Substitutions in a nanobody designed against thymidine kinase

Target, thymidine kinase from the Terrabacteria group: MYFLNRNAKIGWVEVITGCMFAGKTEEFIRRIVRLSYAKFKIQVFKPAIDNRYSNDNVVSHSQKSIKAISVNNTKELLAKLAPYTDVVGIDEVQFFDNEIVKVADDLANKGIIVIVNGLDKDFRAEPFLNVEQLMSKAEEVKKLHAICVKCGNLANRTQRLINGKPANYHDPIVLIGEKDKYEARCRHCHEVVY

Starting nanobody, numbered sequentially along the chain: QLQLVESGGGLVQAGGSMRLSCAASGSISFDIMGWHRQAPGKQRELVAAILFGNPFYDDSVKGRFTISRDNTKNTVYLQMNSLKVEDTAVYYCARIRLDDPLKLYWGQGTQVTVSS

Co-folded model of the target and the binder:
Amino acid sequence: MYFLNRNAKIGWVEVITGCMFAGKTEEFIRRIVRLSYAKFKIQVFKPAIDNRYSNDNVVSHSQKSIKAISVNNTKELLAKLAPYTDVVGIDEVQFFDNEIVKVADDLANKGIIVIVNGLDKDFRAEPFLNVEQLMSKAEEVKKLHAICVKCGNLANRTQRLINGKPANYHDPIVLIGEKDKYEARCRHCHEVVY
Amino acid sequence: QLQLVESGGGLVQAGGSMRLSCAASGSISFDIMGWHRQAPGKQRELVAAILFGNPFYDDSVKGRFTISRDNTKNTVYLQMNSLKVEDTAVYYCARIRLDDPLKLYWGQGTQVTVSS
């Protein structure tokens, strides 16, 4: 749900969050596309997690795909922010440094609509602190749910499997490569080993 | 009020096939859609659910049942193959909306009877 403010150049922050497979990217695209019909000037940013990949991972699932600018950190995002931007979208916001929280707030104070999309919890079911703080500052928070692959109940946890087994609590938060697999699980089916 | 209307139930011989449909009022594109069943004297149980392209199946129906959806018709389907007498139940369509994930909406149910 969006606030459509036509009276003044008032910004706000919207947070789309939830576990993997909860439809965050689909909802993010839907909101951005709706704003594009209103002739807003929109920029979308995403984190550059591994620069070995050719990685304009354009947010897809729409024939009107939204180009995204890959940035290494919040400082680079600000440097690449175009003048007179009306809407800033931030994909995978959990991977940004903590400065993203203040920047999102400052942009909103300047009349920019800030829409962020990201995981609320890592594979251990521990919060990503920047997303936690963004949820607190936002005018809207949508916490999406997936379907637990074990029991079919609503899922809010991202299960990491290494060679088919639950990941270790002390494993890196970010893994690169095809060895790890993720699935959605509810609180009761989620597993982490110590 | 949201309406879910099931159709396609009836009597079928064991080993046969049947397709259930659930027509929803309004768009289902962002919703979790599912099928539950309730056999006589038993509690209602989840059979299958789908969110976008990601289905879930109960172990008792995996490989025999397929859930699908047509968002242009706001309709969810359950294709049931290799039916067993144990599949006899009232089948209910269920919906969880994006904007209220704590509220579960139900259809009126459709009877499926599998005879030997």

All structures, and all verdicts on whether binding rises, falls or holds, are computed rather than measured.

1. In the starting design, the first lead, Ile96 of the binder's CDR3 loop rests against target Leu154. What does p.Ile96Thr do to target engagement? Prediction: Probably much weaker engagement. The mutant has no reliable pose, so its contacts are unknown. Threonine is smaller and more polar, and may cover the leucine less well.

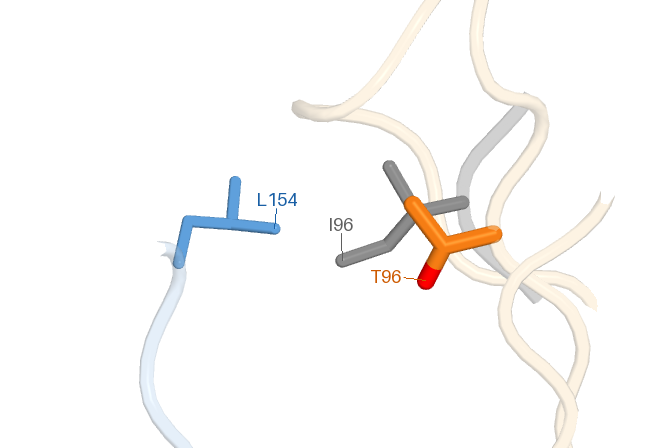
Close-up of p.Ile96Thr near target Leu154, with the old side chain gray, the new one orange and the target blue. Only one of the repeated predictions is pictured each time, with dashes for its possible hydrogen bonds; the text goes by what most predictions agree on, which may be fewer bonds.

2. Does p.Ile96Ser, at the same contact with target Leu154, leave binding better or worse than in the current lead? Prediction: Worse. No dependable bound arrangement emerges. Serine plausibly offers the leucine too little nonpolar surface, although size alone cannot explain why it costs less than threonine.

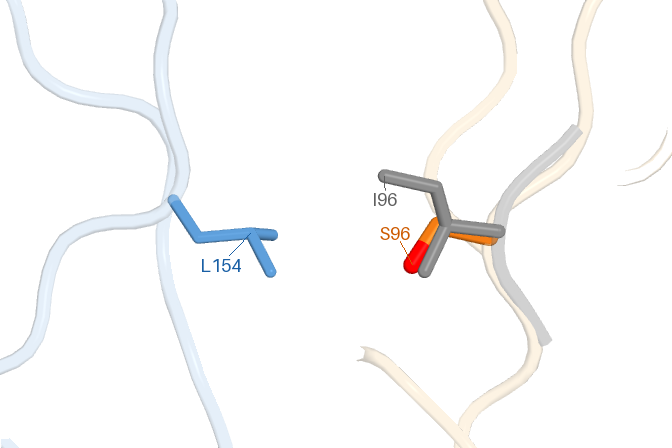
The p.Ile96Ser substitution beside target Leu154.

3. Binder Ile32, in CDR1, touches Ile147 on a target strand. What is the binding outcome of p.Ile32Leu? Prediction: A large reduction. The mutant cannot be placed on the target with confidence. Leucine matches isoleucine in size and greasiness but branches farther from the backbone, which suggests that shape matters here.

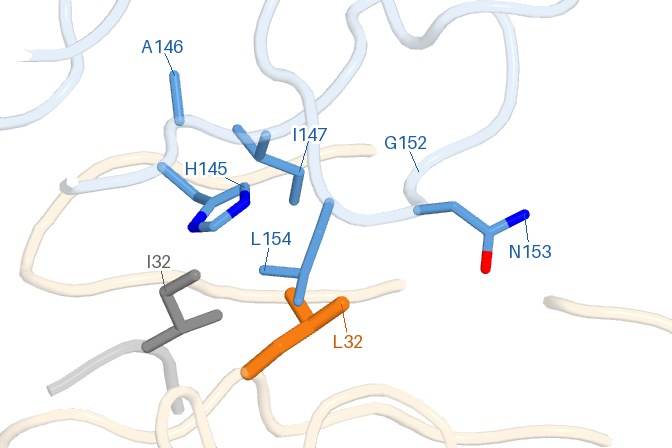
The p.Ile32Leu substitution with target Ile147, Gly152 and Leu154.

4. Binder Phe30, in CDR1, lies against Glu26 and Arg30 of a target helix. Would p.Phe30Glu make a stronger or a weaker candidate? Prediction: Weaker, it seems. The pose is uncertain. Glutamate could in principle pair with Arg30, but it gives up a broad ring that probably covers the hydrocarbon stems of both charged residues.

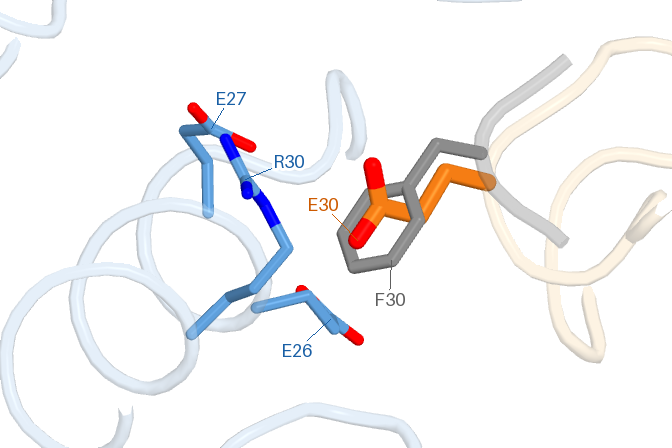
The p.Phe30Glu substitution with target Glu26, Glu27 and Arg30.

5. True or false: p.Ile96Gln, replacing the binder isoleucine that meets target Leu154, would boost predicted affinity. Prediction: False; computed affinity falls sharply. There is no trustworthy pose to inspect. Glutamine is longer than threonine or serine, but its polar amide may land where the leucine favors hydrocarbon.

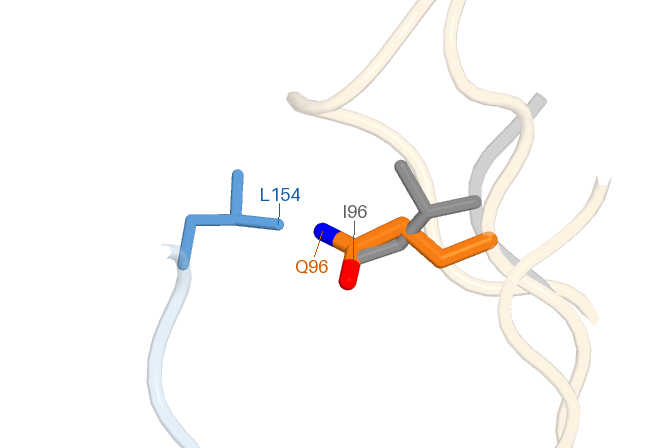
The p.Ile96Gln substitution beside target Leu154.

6. Binder Phe56, in CDR2, spreads across target Ile147, Val149, Cys151 and Gly152. Which binds more strongly, p.Phe56Arg or the current lead? Prediction: The current lead, by a wide margin. The mutant's placement is unresolved. A flexible, charged side chain is probably a poor replacement for a flat ring on this largely nonpolar patch.

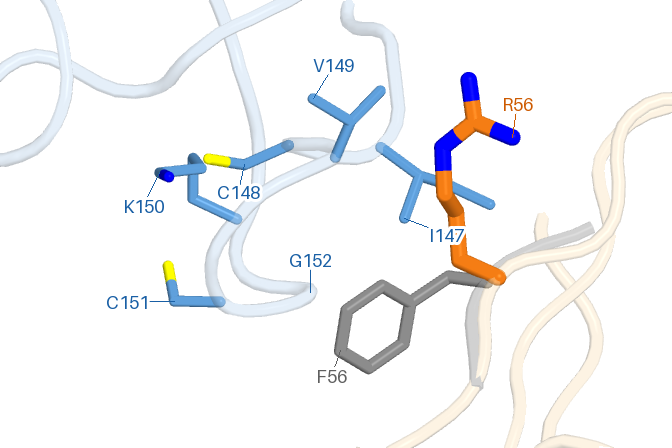
The p.Phe56Arg mutant laid onto the earlier design's pose, with target Ile147 through Gly152.

7. Binder Leu51, in CDR2, contacts target Ala22 and Ile147. What consequence does p.Leu51Phe have for engagement? Prediction: Probably far weaker engagement. No convincing complex is obtained. Leucine bridges a target loop and a strand, and the bulkier, stiffer ring may fit that space badly.

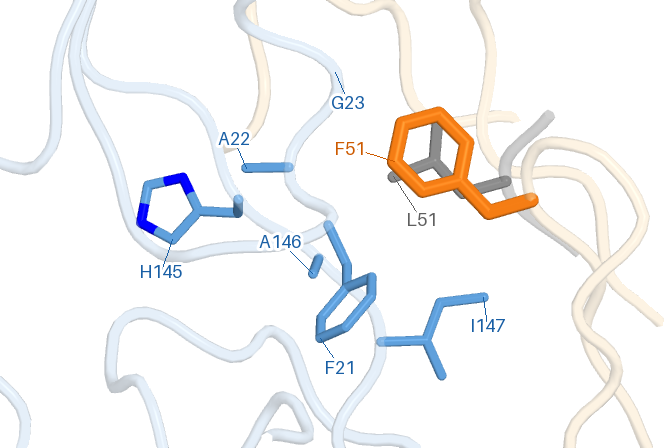
The p.Leu51Phe substitution with target Phe21 through Gly23 and His145 through Ile147.

8. Binder Phe56 still covers target Ile147, Val149, Cys151 and Gly152. Is binding better or worse with p.Phe56Tyr? Prediction: Neither; it looks about equal. Tyrosine keeps those contacts and adds a hydrogen bond to the backbone of target Cys151. The ring seems to be what counts, and the new bond may only repay the cost of removing water from the hydroxyl. The current lead keeps Phe56.

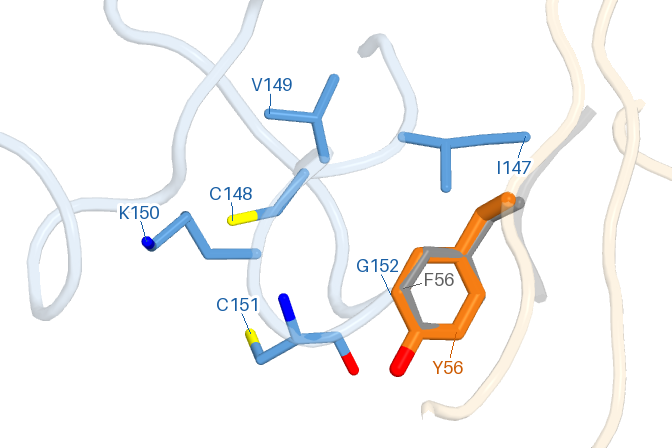
The p.Phe56Tyr substitution with target Ile147 through Gly152.

9. Binder Leu98, in CDR3, leans on Leu144 in a target loop. What happens to binding with p.Leu98Tyr? Prediction: An improvement. Tyrosine lies against target Lys142 instead, and its longer, flatter side chain may suit the lysine's hydrocarbon stem. This mutant becomes the current lead.

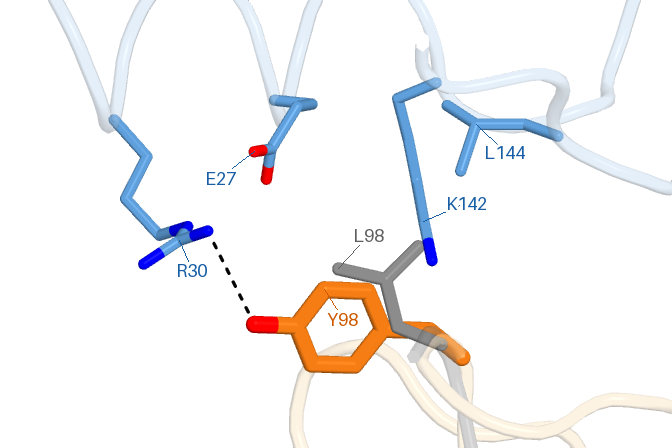
The p.Leu98Tyr substitution with target Glu27, Arg30, Lys142 and Leu144.

10. Binder Leu102, in CDR3, makes no consistent contact with the target. Would p.Leu102Phe be a stronger or a weaker candidate? Prediction: Stronger, it seems. Phenylalanine reaches target Leu154, probably burying nonpolar surface that the shorter leucine leaves exposed. Phe102 joins Tyr98 in the current lead.

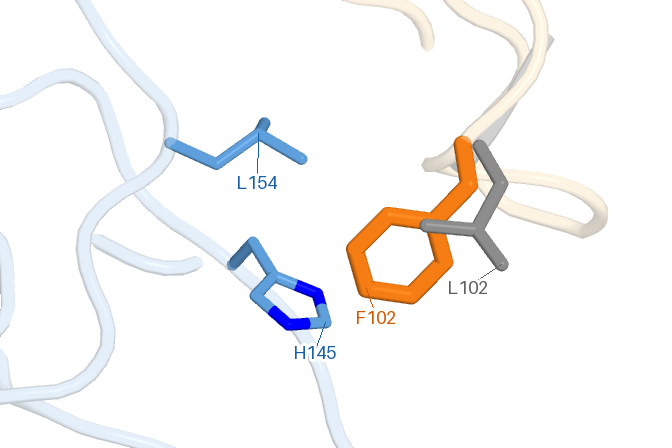
The p.Leu102Phe substitution with target His145 and Leu154.

11. True or false: p.Ile32Trp, at the CDR1 contact with target Ile147, would raise predicted affinity. Prediction: False; computed affinity goes down. Tryptophan retains Ile147, reaches target Leu154 and hydrogen bonds to the backbone of target Gly152. Meanwhile binder Leu51 trades target Ala22 for Ala146, and binder Phe52 picks up Ala22. The large ring may disturb the neighboring fit by more than its added contacts are worth.

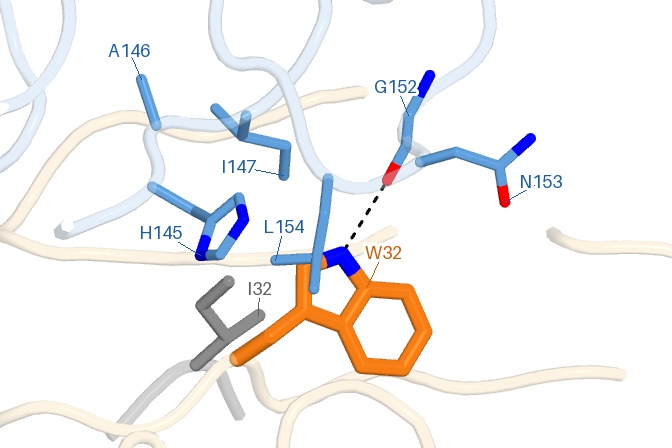
The p.Ile32Trp substitution with target Ile147, Gly152 and Leu154.

12. Binder Asp99, in CDR3, only grazes target Lys142. What is the binding outcome of p.Asp99Glu? Prediction: An improvement. Glutamate touches the lysine just as lightly, so the contacts do not explain the gain. A longer acidic side chain might place its charge more favorably. Glu99 is carried into the current lead.

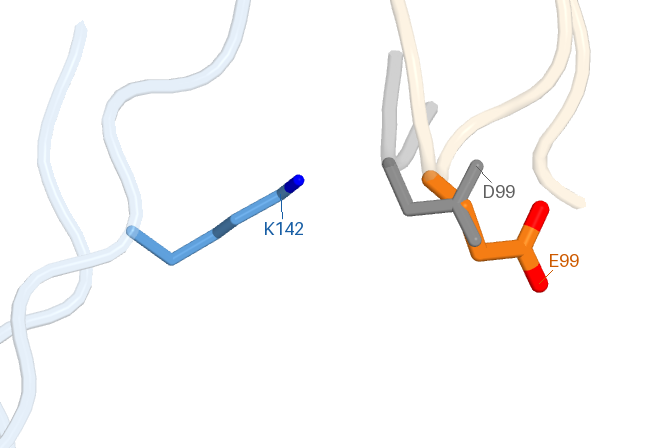
The p.Asp99Glu substitution beside target Lys142.

13. Binder Phe102 sits against target Leu154. What does p.Phe102Val do to engagement? Prediction: Probably weaker engagement. Valine has no lasting contact with the target, like the original leucine. Both results suggest that a nonpolar side chain helps here only if it extends far enough.

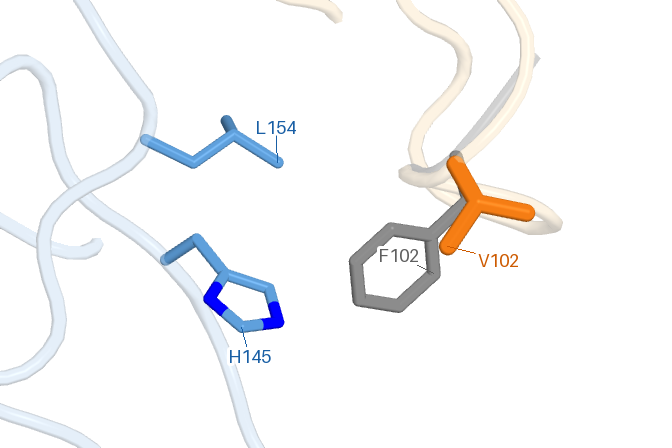
The p.Phe102Val substitution with target His145 and Leu154.

14. In the current lead, binder Phe30 touches target Glu27 as well as Glu26 and Arg30. Does p.Phe30Val leave binding better or worse? Prediction: Much worse. Valine makes no sustained contact with the target. It is nonpolar, but apparently too short to stand in for the ring along the helix.

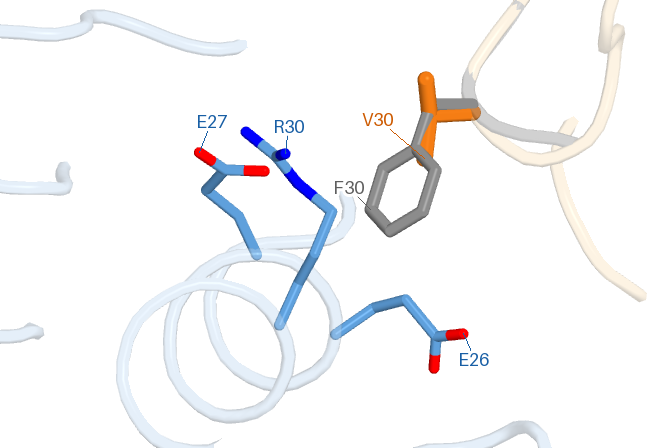
The p.Phe30Val substitution with target Glu26, Glu27 and Arg30.

15. Binder Leu51 still bridges target Ala22 and Ile147. What happens to binding when p.Leu51Phe is made alongside Tyr98, Glu99 and Phe102? Prediction: A large reduction. This time a pose is available: the ring keeps both partners and adds target Ala146, while binder Pro101 loses target His145. Extra bulk here may shift the binder and spoil its fit elsewhere.

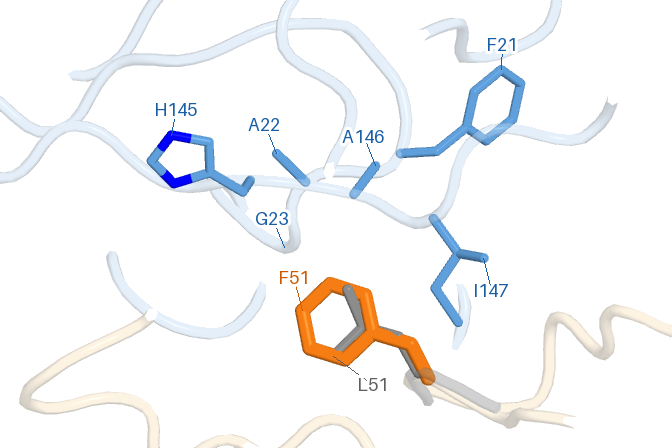
The p.Leu51Phe substitution with target Ala22, His145, Ala146 and Ile147.

16. Binder Phe30 lies across target Glu26, Glu27 and Arg30. Would p.Phe30Ser give a stronger or a weaker candidate? Prediction: Weaker, it seems. Serine merely brushes Glu26. Binder Tyr98 loses its hydrogen bond to target Glu27 and its packing against Glu27 and Lys142, although binder Glu99 gains a backbone hydrogen bond to Lys142. The Phe30 ring may therefore help seat Tyr98. The contacts do not explain why serine costs less than valine.

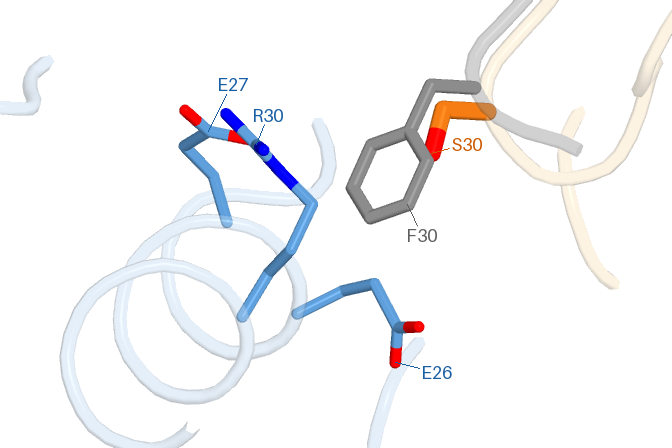
The p.Phe30Ser substitution with target Glu26, Glu27 and Arg30.

17. In the current lead, binder Tyr98 touches target Glu27, Lys142 and Leu144, hydrogen bonding to Glu27 and, through its backbone, to Lys142. True or false: the reversion p.Tyr98Leu would boost predicted affinity. Prediction: False; computed affinity drops. Leucine preserves the backbone bond and the contacts with Lys142 and Leu144, but neither it nor binder Phe30 engages Glu27. Tyrosine's advantage in this setting probably comes from reaching that helix residue.

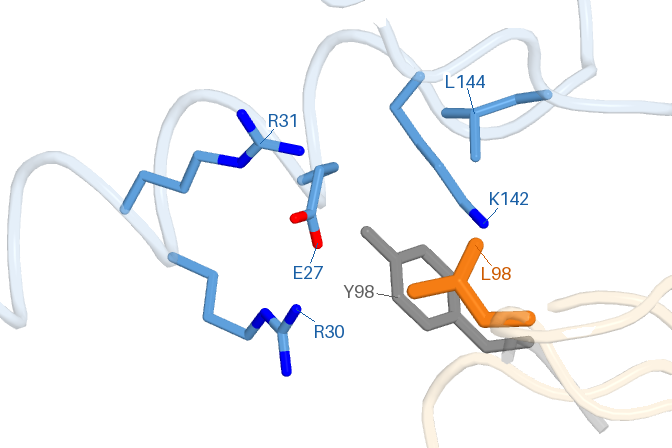
The p.Tyr98Leu substitution with target Glu27, Lys142 and Leu144.

18. Binder Ile96 now only skims target Leu154. Which binds more strongly, p.Ile96Arg or the current lead? Prediction: The mutant appears stronger. Arginine settles against Leu154, and binder Pro101 moves from target His145 to Leu154. No salt bridge is seen, so the long hydrocarbon stem may supply the packing while the charged tip stays in water. Arg96 is kept.

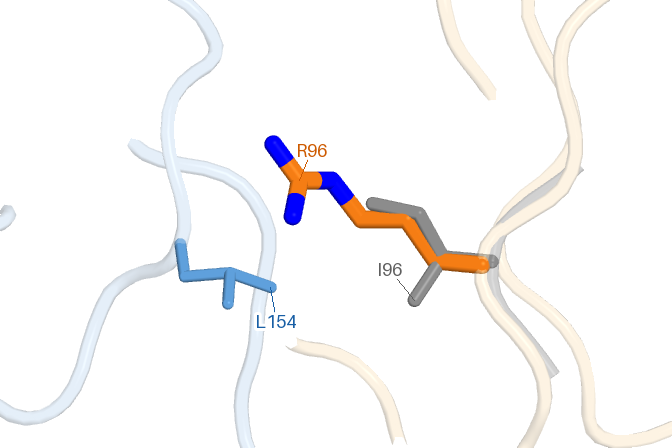
The p.Ile96Arg substitution beside target Leu154.

The best design overall is p.Ile96Arg+p.Leu98Tyr+p.Asp99Glu+p.Leu102Phe, which has a confidently modelled interface and is predicted to bind far better than the start: QLQLVESGGGLVQAGGSMRLSCAASGSISFDIMGWHRQAPGKQRELVAAILFGNPFYDDSVKGRFTISRDNTKNTVYLQMNSLKVEDTAVYYCARRRYEDPFKLYWGQGTQVTVSS

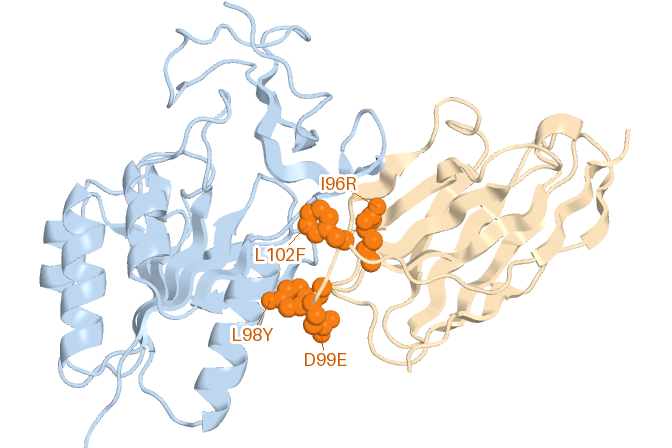
The whole final complex, with the target pale blue, the binder pale orange and the side chains that differ from the start as orange spheres.

What does this target want from a binder? The predictions favor closely fitted packing from CDR1 and CDR2. Binder position 30 does best with phenylalanine across target Glu26, Glu27 and Arg30, and position 56 takes phenylalanine or tyrosine over target Ile147, Val149, Cys151 and Gly152. Binder Ile32 and Leu51, both on target Ile147, outrank the alternatives tried. Binder Leu46 meets target Gly152 and binder Phe52 meets target Gly23 and Glu26, but their preferences are untested.

In CDR3, the predictions favor reach: Tyr98 spanning target Glu27, Lys142 and Leu144, and Arg96 and Phe102 gathered with Pro101 around target Leu154, with Phe102 also touching target His145. Glutamate is preferred to aspartate at 99, for reasons that remain unclear.

They disfavor losing the ring at 30, 56, 98 or 102, changing the branching or bulk at 32, and putting phenylalanine at 51. Threonine, serine and glutamine fare poorly at 96, though they are tried only in the starting design and so are not directly comparable with arginine. Extra contacts alone do not guarantee better predicted binding, especially when neighboring residues shift to accommodate them.